We start with an antibody Fv set against a tetratricopeptide repeat protein from Halorhodospira sp. 9622, or possibly one domain of it.

Here is the target: ADRHPRSAKVAHALGSIAEKRERWPEAAEHLQQALDRGSSSAQVHTQLAQVQRRLENLEAVEQHLAQALAERGDFAPARILQARIRRDAGRVDEAVELLDGVIERDPENVSA

And here is the starting design: VH: QVQLLQSGAELVRPGSSVKISCKASGYTSTNFYMHWVKQRPGQGLEWIGQIFLKSGNTHYNGNFRDKATLTADKSSSTAYMHLSSLTSEDSAVYFCARSNLGIPKLEYWGQGTLVTVSA VL: DIQMTQSPASLSVSVGETVTITCRASENIRIYLIWYQQKQGKSPQLLVYATKLLQDGVPSRFSGSGSGTQYSLKINSLQSEDFGSYYCQHSHDYPWTFGAGTKLEIK

The predicted pose of the binder on its target:
């Protein structure tokens, strides 16, 4: 793997393009390469979580969300996806608490 | 730096009650859970329950449903645990511990409060 | 309630050895496995969360792994400050529960 920052940035861009085109396995591969090449961020982890959700890999989704929130504790896209997982698990009051925090910081966040 | 400071040791009689406090200080908001954990001498850890400081919402371990009541004062960032109808089985160190939203982990722990129930 | 079965209950080892402590959940807890260290007379301290993420300040000789119902904490090249008790805990669903602990003693 190439640890050059430009190579990580290119992998991230390719992963984002594949994600937009709904090519989920390709997106997962490119986003993982971005992480491996040093582009670890809340954004990249959350994108990979969203892609893994489409691939129905729940454990991978949860692991990447944990990493995203370890990087940036109040990252709205990660909190929103986490809230959906908490709701699906029957932990509705935790899901509401996560979303209330997102709405307080960005009242116009429609996804919340 | 977040610190959790618990109230001092308690020596109480069977049948009485006790209220233990846990004050979060330093760098704080009210968007966090305060948890309570029991440890009898020489034994392991037992989760009692949690309270969300901002809303007061609680979840309890069923084993403590009739024993513990959790409350909070969000203006002072202080959580409380009331233990009722004390018996010798309630003699333990009680810890408070904090988790933030999103990542379920007990990141910060109080120093513990020793409760001794003695005739 | 989800039961956490931790083994071994105690372990006598020398400085420099490598140790693995295991924790089995009675049902699938996915990533929601946490490890704590407790020195005698002290509060527990967080070591690992989300199965494999190290808490800030925890030495890299600690590592967590596992999935489903089977999880491990590995300590490479033990140091004198690593002796004490270790607890696993799940945060998958209510109530949260701990394993019974592993006491790690100097041989």
């Amino acid at each position: 793997a190439d640890r050059h920052p430009r190579s990580a940035k290119v992998a991230h861009a390719l992963g984002s393009i594949a994600e937009k085109r709904e090519r989920w396995p390709e997106a997962a591969e490119h986003l993982q390469q971005a992480l491996d090449r040093g582009s670890s961020s809340a954004q990249v982890h959350t994108q990979l979580a969203q892609v893994q959700r489409r691939l129905e890999n729940l454990e991978a989704v949860e692991q990447h969300l944990a990493q995203a929130l370890a990087e940036r504790g109040d990252f709205a896209p990660a909190r929103i996806l986490q809230a959906r997982i908490r709701r699906d698990a029957g932990r509705v009051d935790e899901a509401v608490e996560l979303l209330d925090g997102v709405i307080e910081r960005d009242p116009e966040n429609v996804s919340a | 730096q977040v610190q959790l400071l618990q109230s001092g040791a308690e020596l109480v009689r069977p049948g009485s009650s006790v209220k233990i406090s846990c004050k979060a200080s330093g760098y704080t908001s009210t968007n966090f859970y305060m948890h309570w954990v029991k440890q009898r001498p020489g034994q392991g850890l037992e989760w009692i329950g949690q309270i969300f400081l901002k809303s007061g919402n609680t979840h309890y371990n069923g084993n403590f449903r009739d024993k513990a009541t959790l409350t909070a004062d969000k203006s002072s960032s202080t959580a409380y645990m009331h233990l009722s109808s004390l018996t010798s089985e309630d003699s333990a160190v009680y810890f408070c511990a904090r988790s933030n939203l999103g990542i379920p982990k007990l990141e910060y722990w109080g120093q513990g409060t020793l409760v001794t129930v003695s005739a | 309630d989800i039961q956490m079965t931790q083994s071994p209950a105690s372990l006598s080892v020398s400085v420099g050895e490598t140790v693995t402590i295991t924790c089995r959940a009675s049902e699938n807890i996915r990533i929601y496995l946490i490890w704590y260290q407790q020195k005698q007379g002290k509060s527990p301290q967080l070591l690992v969360y989300a199965t494999k993420l190290l808490q800030d300040g925890v030495p890299s000789r600690f590592s967590g792994s596992g999935s489903g119902t089977q999880y491990s904490l590995k300590i490479n090249s033990l140091q004198s400050e690593d002796f004490g008790s270790y607890y696993c805990q799940h945060s998958h669903d209510y109530p949260w529960t701990f394993g019974a602990g592993t006491k790690l003693e100097i041989k």

The structures we look at are predictions, and every effect on binding is a computed judgment of the modelled interface, with nothing measured. Numbering runs sequentially along each chain, and I call the antibody's residues heavy or light.

The Fv sits on a largely helical surface rich in glutamate. Heavy Y33, F52, N57 and L101 gather around target E97, while heavy I103 rests on target L69 and A70. The light chain covers the target from L58 to Q67 and also reaches target R91 and E94. Each mutant is built on the best design so far, which I call the template, and is compared with it.

## Mutant 1: light R30L

Light R30 lies against target L58 and E62 and forms a salt bridge with the latter. Leucine here is predicted to stabilize the complex, so this mutant becomes the template. The leucine only grazes target L58, E59 and E62. The light G68 backbone gains a hydrogen bond to target E59, while light Y94 loses one to target E94. Perhaps the shorter side chain lets the light chain settle better, since its own contacts hardly explain the gain.

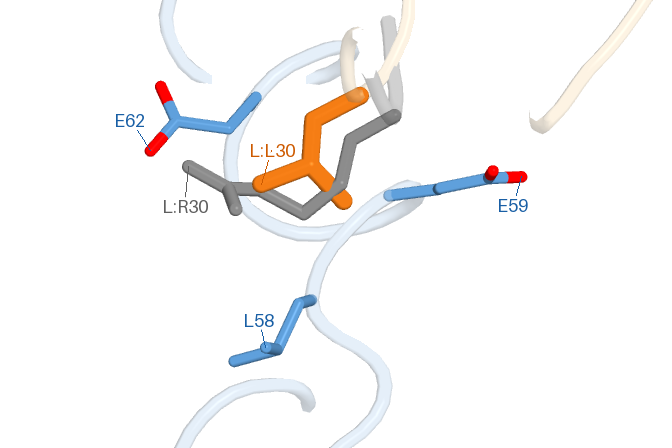
Light R30L is shown with the old side chain in gray, the new one in orange, and target L58, E59 and E62 in blue. Throughout, dashed lines are the polar contacts of just the one model drawn; the description keeps to bonds found in a majority of the models.

## Mutant 2: light D93W

Light D93 forms a salt bridge with R91, in a loop of the target. With tryptophan, predicted stability is about the same, and the template stays. The ring leans on target R91 and E94, which may make up for the lost charge pair.

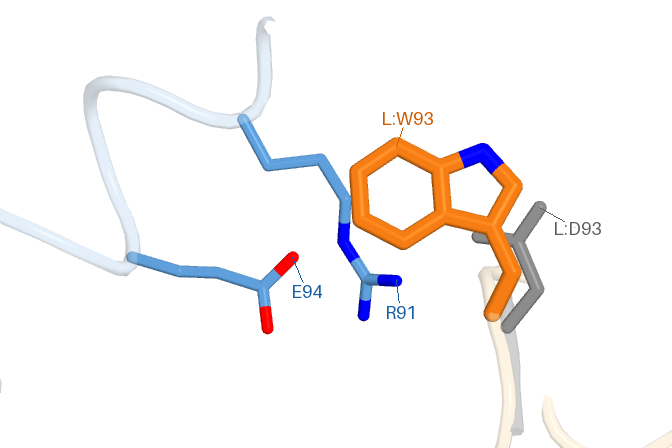
Light D93W appears beside target R91 and E94.

## Mutant 3: light Y49I

Light Y49, a framework residue, just brushes target A70. Isoleucine is predicted to destabilize the complex greatly, and we discard it. It has no consistent contact with the target. Losing so faint a touch scarcely explains so large an effect, though the aromatic ring may also support the neighbouring loops.

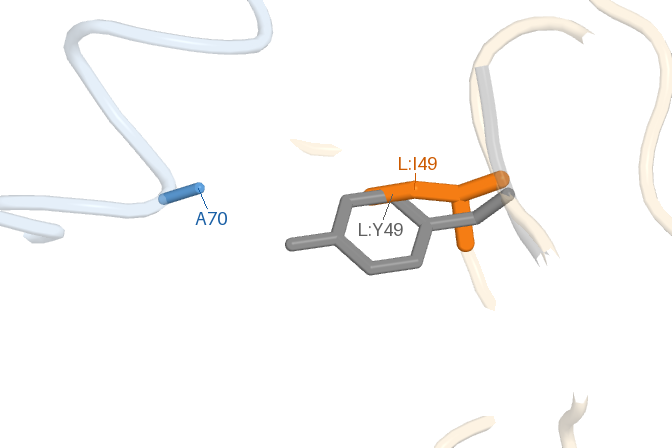
Light Y49I is drawn with target A70.

## Mutant 4: heavy K54R + light I31G

Heavy K54 pairs with target E104, and light I31 nestles among target E59, E62 and Q63. Together the replacements are predicted to destabilize the complex, so neither is kept. The arginine retains the salt bridge and adds a hydrogen bond to the target D100 backbone. The glycine offers only a backbone hydrogen bond to target E59. Lost isoleucine packing is a plausible cause, but we cannot separate the two changes.

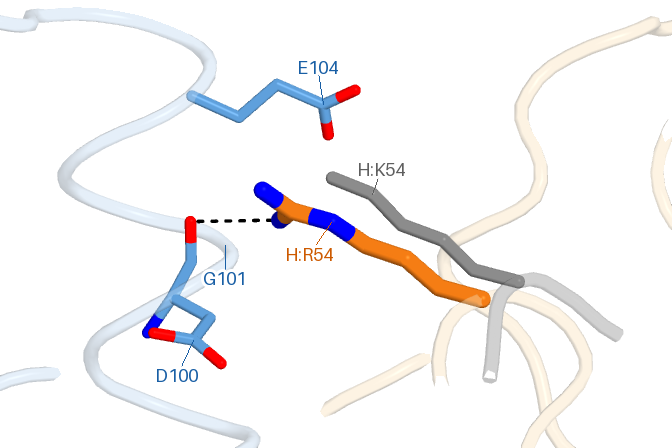
Heavy K54R is shown near target D100, G101 and E104.

## Mutant 5: light D93R

We return to light D93 and its salt bridge with target R91, this time reversing the charge. The computed stability hardly moves, and we keep the template. The new arginine only skims target R91, so it may be flexible enough to avoid much repulsion.

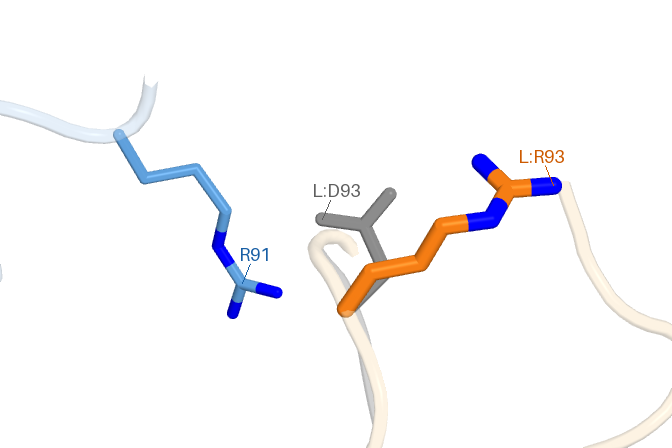
Light D93R appears with target R91.

## Mutant 6: light D93Q

Now neutral glutamine replaces that same partner of target R91. The prediction is again essentially level, leaving the template as it is. Glutamine makes no lasting target contact. With three such different replacements tolerated, the original salt bridge probably contributes little.

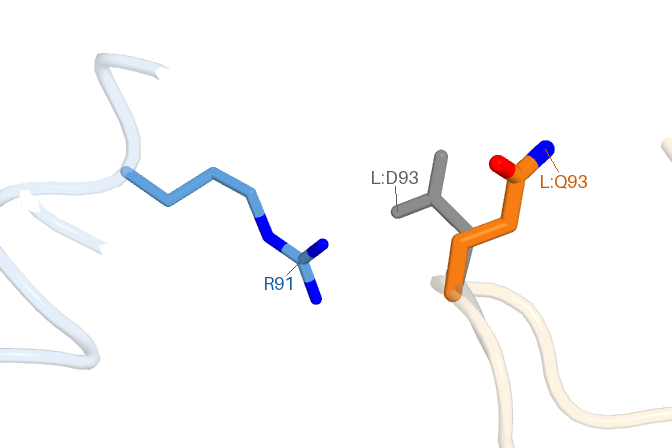
Light D93Q is drawn alongside target R91.

## Mutant 7: heavy Y33L

Heavy Y33 both presses against target E97 and hydrogen bonds to it. Leucine is predicted to destabilize the complex severely and is dropped. Both contacts disappear, and nothing takes their place. The site seems to need the tyrosine's reach, its hydroxyl, or both.

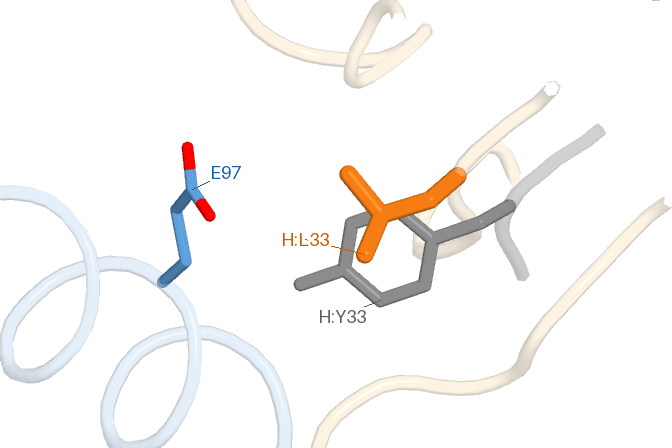
Heavy Y33L is shown with target E97.

## Mutant 8: heavy F52N + light L53Q

Heavy F52 rests on target E97, and light L53 on target A66 and Q67. Making both polar leaves predicted stability about where it was, and the template stands. The asparagine still lies against target E97, and the glutamine hydrogen bonds to target Q67. Elsewhere, heavy N31 and S55 gain hydrogen bonds to target E97, while light A50 and K52 let go of target Q63. These gains and losses may cancel.

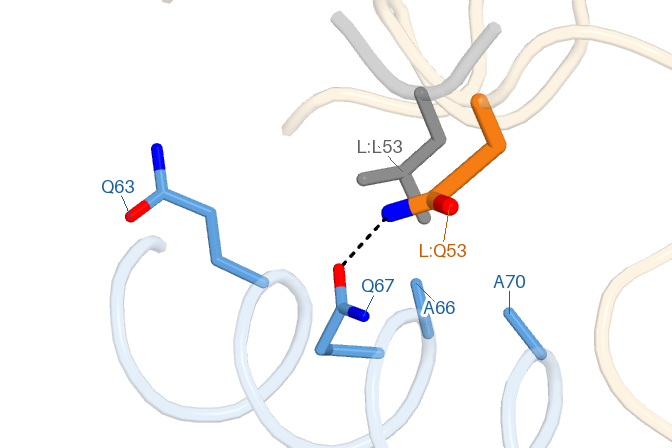
Light L53Q appears with target Q63, A66, Q67 and A70.

## Mutant 9: heavy G102S + heavy I103S

In the third heavy loop, the heavy G102 backbone hydrogen bonds to target Q82, and heavy I103 touches target L69. Two serines make no appreciable difference to the prediction and are not carried forward. Heavy S102 keeps the backbone bond and meets target R79, while heavy S103 loses touch with the target. Either the hydrophobic contact matters little, or new contacts compensate.

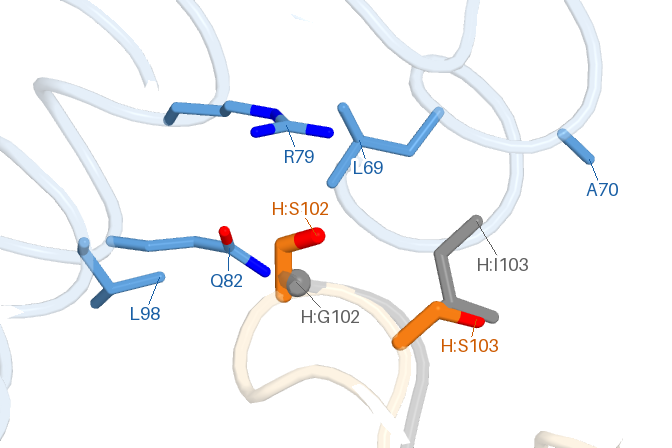
Heavy G102S + heavy I103S is shown with target L69, A70, R79, Q82 and L98.

## Mutant 10: heavy S55R + light Y32F

Heavy S55 has no regular partner on the target. Light Y32 lies against target E62 and hydrogen bonds to target E62 and R86. This pair is predicted to stabilize the complex, giving us a new template. The arginine forms a salt bridge with target D100, and the phenylalanine stays against target E62 without the hydrogen bonds. Added positive charge should suit this acidic patch, although neither replacement is tested alone.

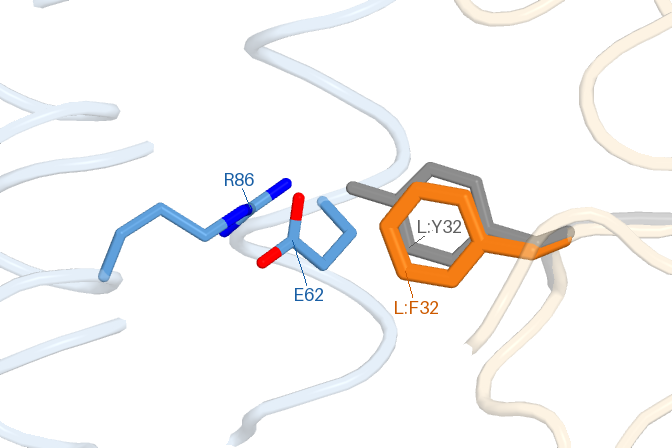
Light Y32F is drawn with target E62 and R86.

## Mutant 11: light L30Y + light L53F

Light L30 has only glancing contact with target L58, E59 and E62, while light L53 sits on target A66 and Q67. The two aromatic replacements are predicted to destabilize the complex, and we set them aside. The tyrosine now presses on target L58 and E59, and the phenylalanine extends to target A70, but light A50 and K52 lose target Q63. The extra bulk may disturb the fit of its neighbours.

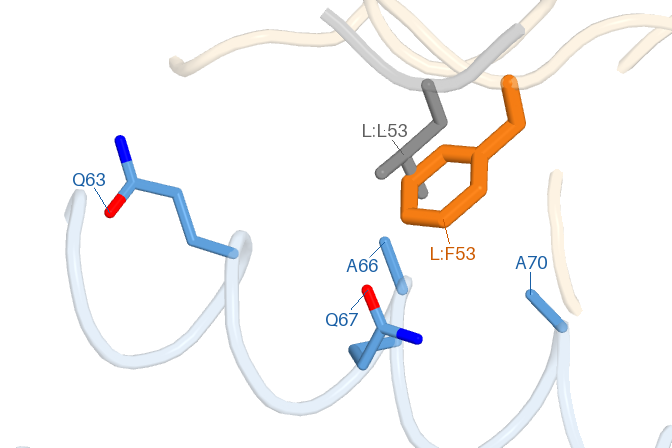
Light L53F is shown beside target Q63, A66, Q67 and A70.

## Mutant 12: heavy I103F + light L53I

Heavy I103 contacts target L69, and light L53 covers target A66 and Q67. These hydrophobic exchanges are predicted to be roughly neutral, so the template is unchanged. Light I53 keeps the same partners, heavy F103 shifts to target A66, and heavy G102 loses its bond to target Q82. This part of the helix seems to tolerate some repacking.

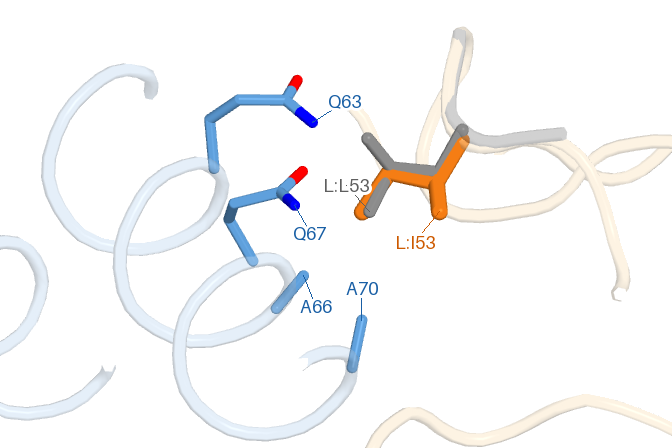
Light L53I appears near target Q63, A66, Q67 and A70.

## Mutant 13: heavy N31D + heavy G102T

Heavy N31 hydrogen bonds to target E104, and the heavy G102 backbone to target Q82. The mutant comes out about even in computed stability and is not adopted. The aspartate brings a like charge close to target E104. The threonine keeps the backbone bond and adds contact with target L69 and R79, while heavy K54 gains a salt bridge to target E104. Repulsion may offset these gains.

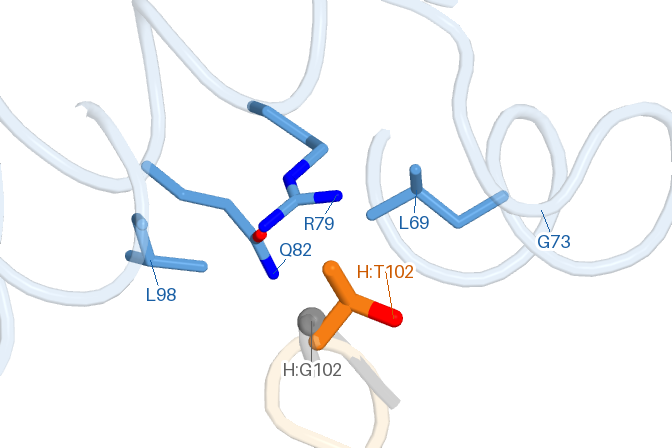
Heavy G102T is drawn with target L69, G73, R79, Q82 and L98.

## Mutant 14: heavy F52Y + light Y49W

Heavy F52 leans on target E97, and light Y49 is just within reach of target A70. Enlarging both is predicted to stabilize the complex, and both replacements enter the template. Heavy Y52 holds on to target E97 and adds a hydrogen bond to target D100, which heavy N31 and K54 now also engage. Light W49 spreads over target A66 and A70, whose small side chains plausibly leave room for a broad ring. Either change, or both, could be responsible.

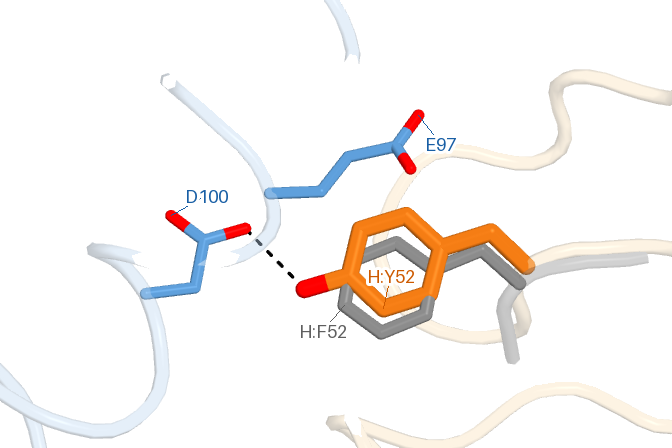
Heavy F52Y is shown with target E97 and D100.

## Mutant 15: heavy Y52Q

Heavy Y52 now spans target E97 and D100. Glutamine in its place is predicted to destabilize the complex, so the tyrosine stays. The glutamine scarcely reaches target E97 and lacks the bond to target D100, and heavy S29 and N31 lose their bonds to target E104. The tyrosine probably helps seat the adjacent loop as well as making its own contacts.

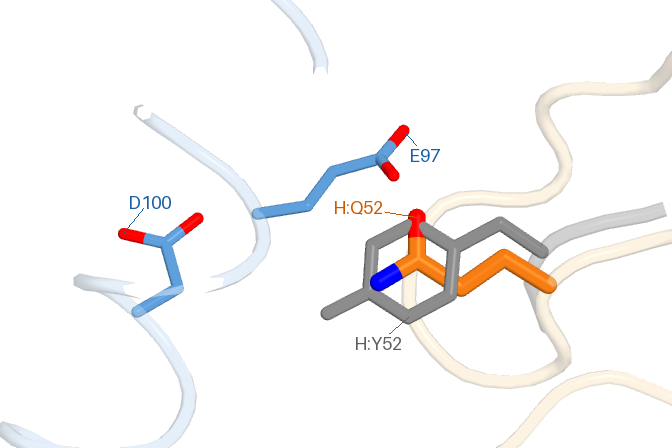
Heavy Y52Q appears beside target E97 and D100.

## Mutant 16: heavy Y52A + light I31Y

Heavy Y52 engages target E97 and D100, and light I31 fits against target E59, E62 and Q63. Shrinking one and enlarging the other is predicted to destabilize the complex strongly, and we retain the template. The alanine only grazes target E97, and heavy N31 and K54 lose their packing against target D100. Light Y31 keeps only target Q63. A poorer fit on both chains is the likely reason, though their shares are unknown.

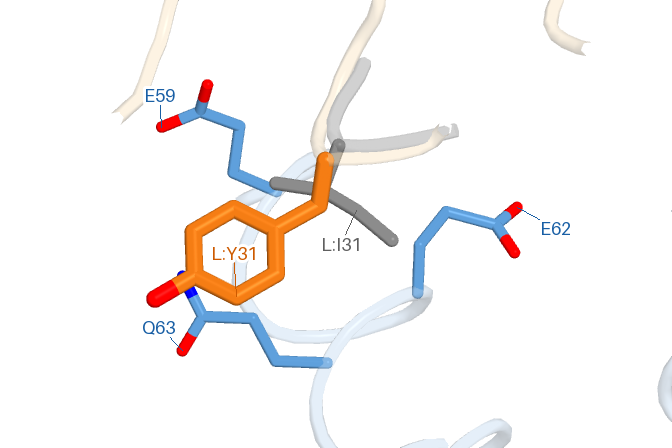
Light I31Y is drawn with target E59, E62 and Q63.

## The resulting design

The best design overall is mutant 14: VH: QVQLLQSGAELVRPGSSVKISCKASGYTSTNFYMHWVKQRPGQGLEWIGQIYLKRGNTHYNGNFRDKATLTADKSSSTAYMHLSSLTSEDSAVYFCARSNLGIPKLEYWGQGTLVTVSA VL: DIQMTQSPASLSVSVGETVTITCRASENILIFLIWYQQKQGKSPQLLVWATKLLQDGVPSRFSGSGSGTQYSLKINSLQSEDFGSYYCQHSHDYPWTFGAGTKLEIK

It carries heavy F52Y + heavy S55R + light R30L + light Y32F + light Y49W, and is predicted to form a far more stable complex than the starting design, with a confidently modelled interface.

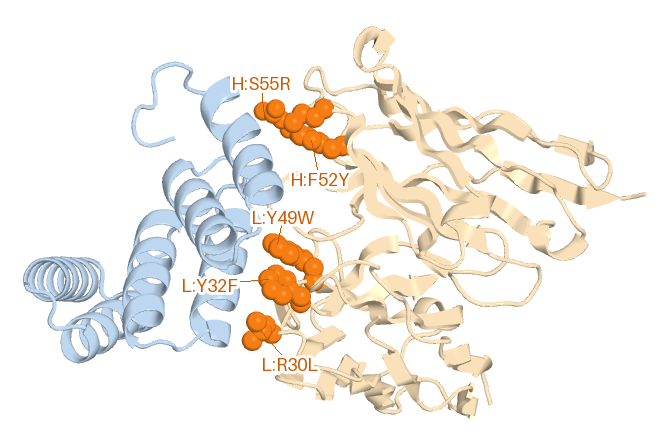
The whole final complex has the target in pale blue, the binder in pale orange, and the side chains that differ from the start as orange spheres.

So what does this target want? Along its acidic stretch of E97, D100 and E104, the predictions favor hydrogen bond donors and positive charge: tyrosines at heavy 33 and 52, supported by heavy K54 and R55. On the other side, they favor a broad aromatic ring at light 49 over target A66 and A70, and leucine over arginine at light 30. They also appear to favor isoleucine at light 31 and accept phenylalanine at light 32 against target E62, though that evidence comes from paired replacements.

Light 93 accepts very different side chains, and heavy 102 and 103 tolerate the changes tried without any predicted gain. The predictions argue against aliphatic replacements for the rings at heavy 33 and light 49, against side chains at heavy 52 that lose their hold on target E97, and against adding bulk at light 30 and 53 together.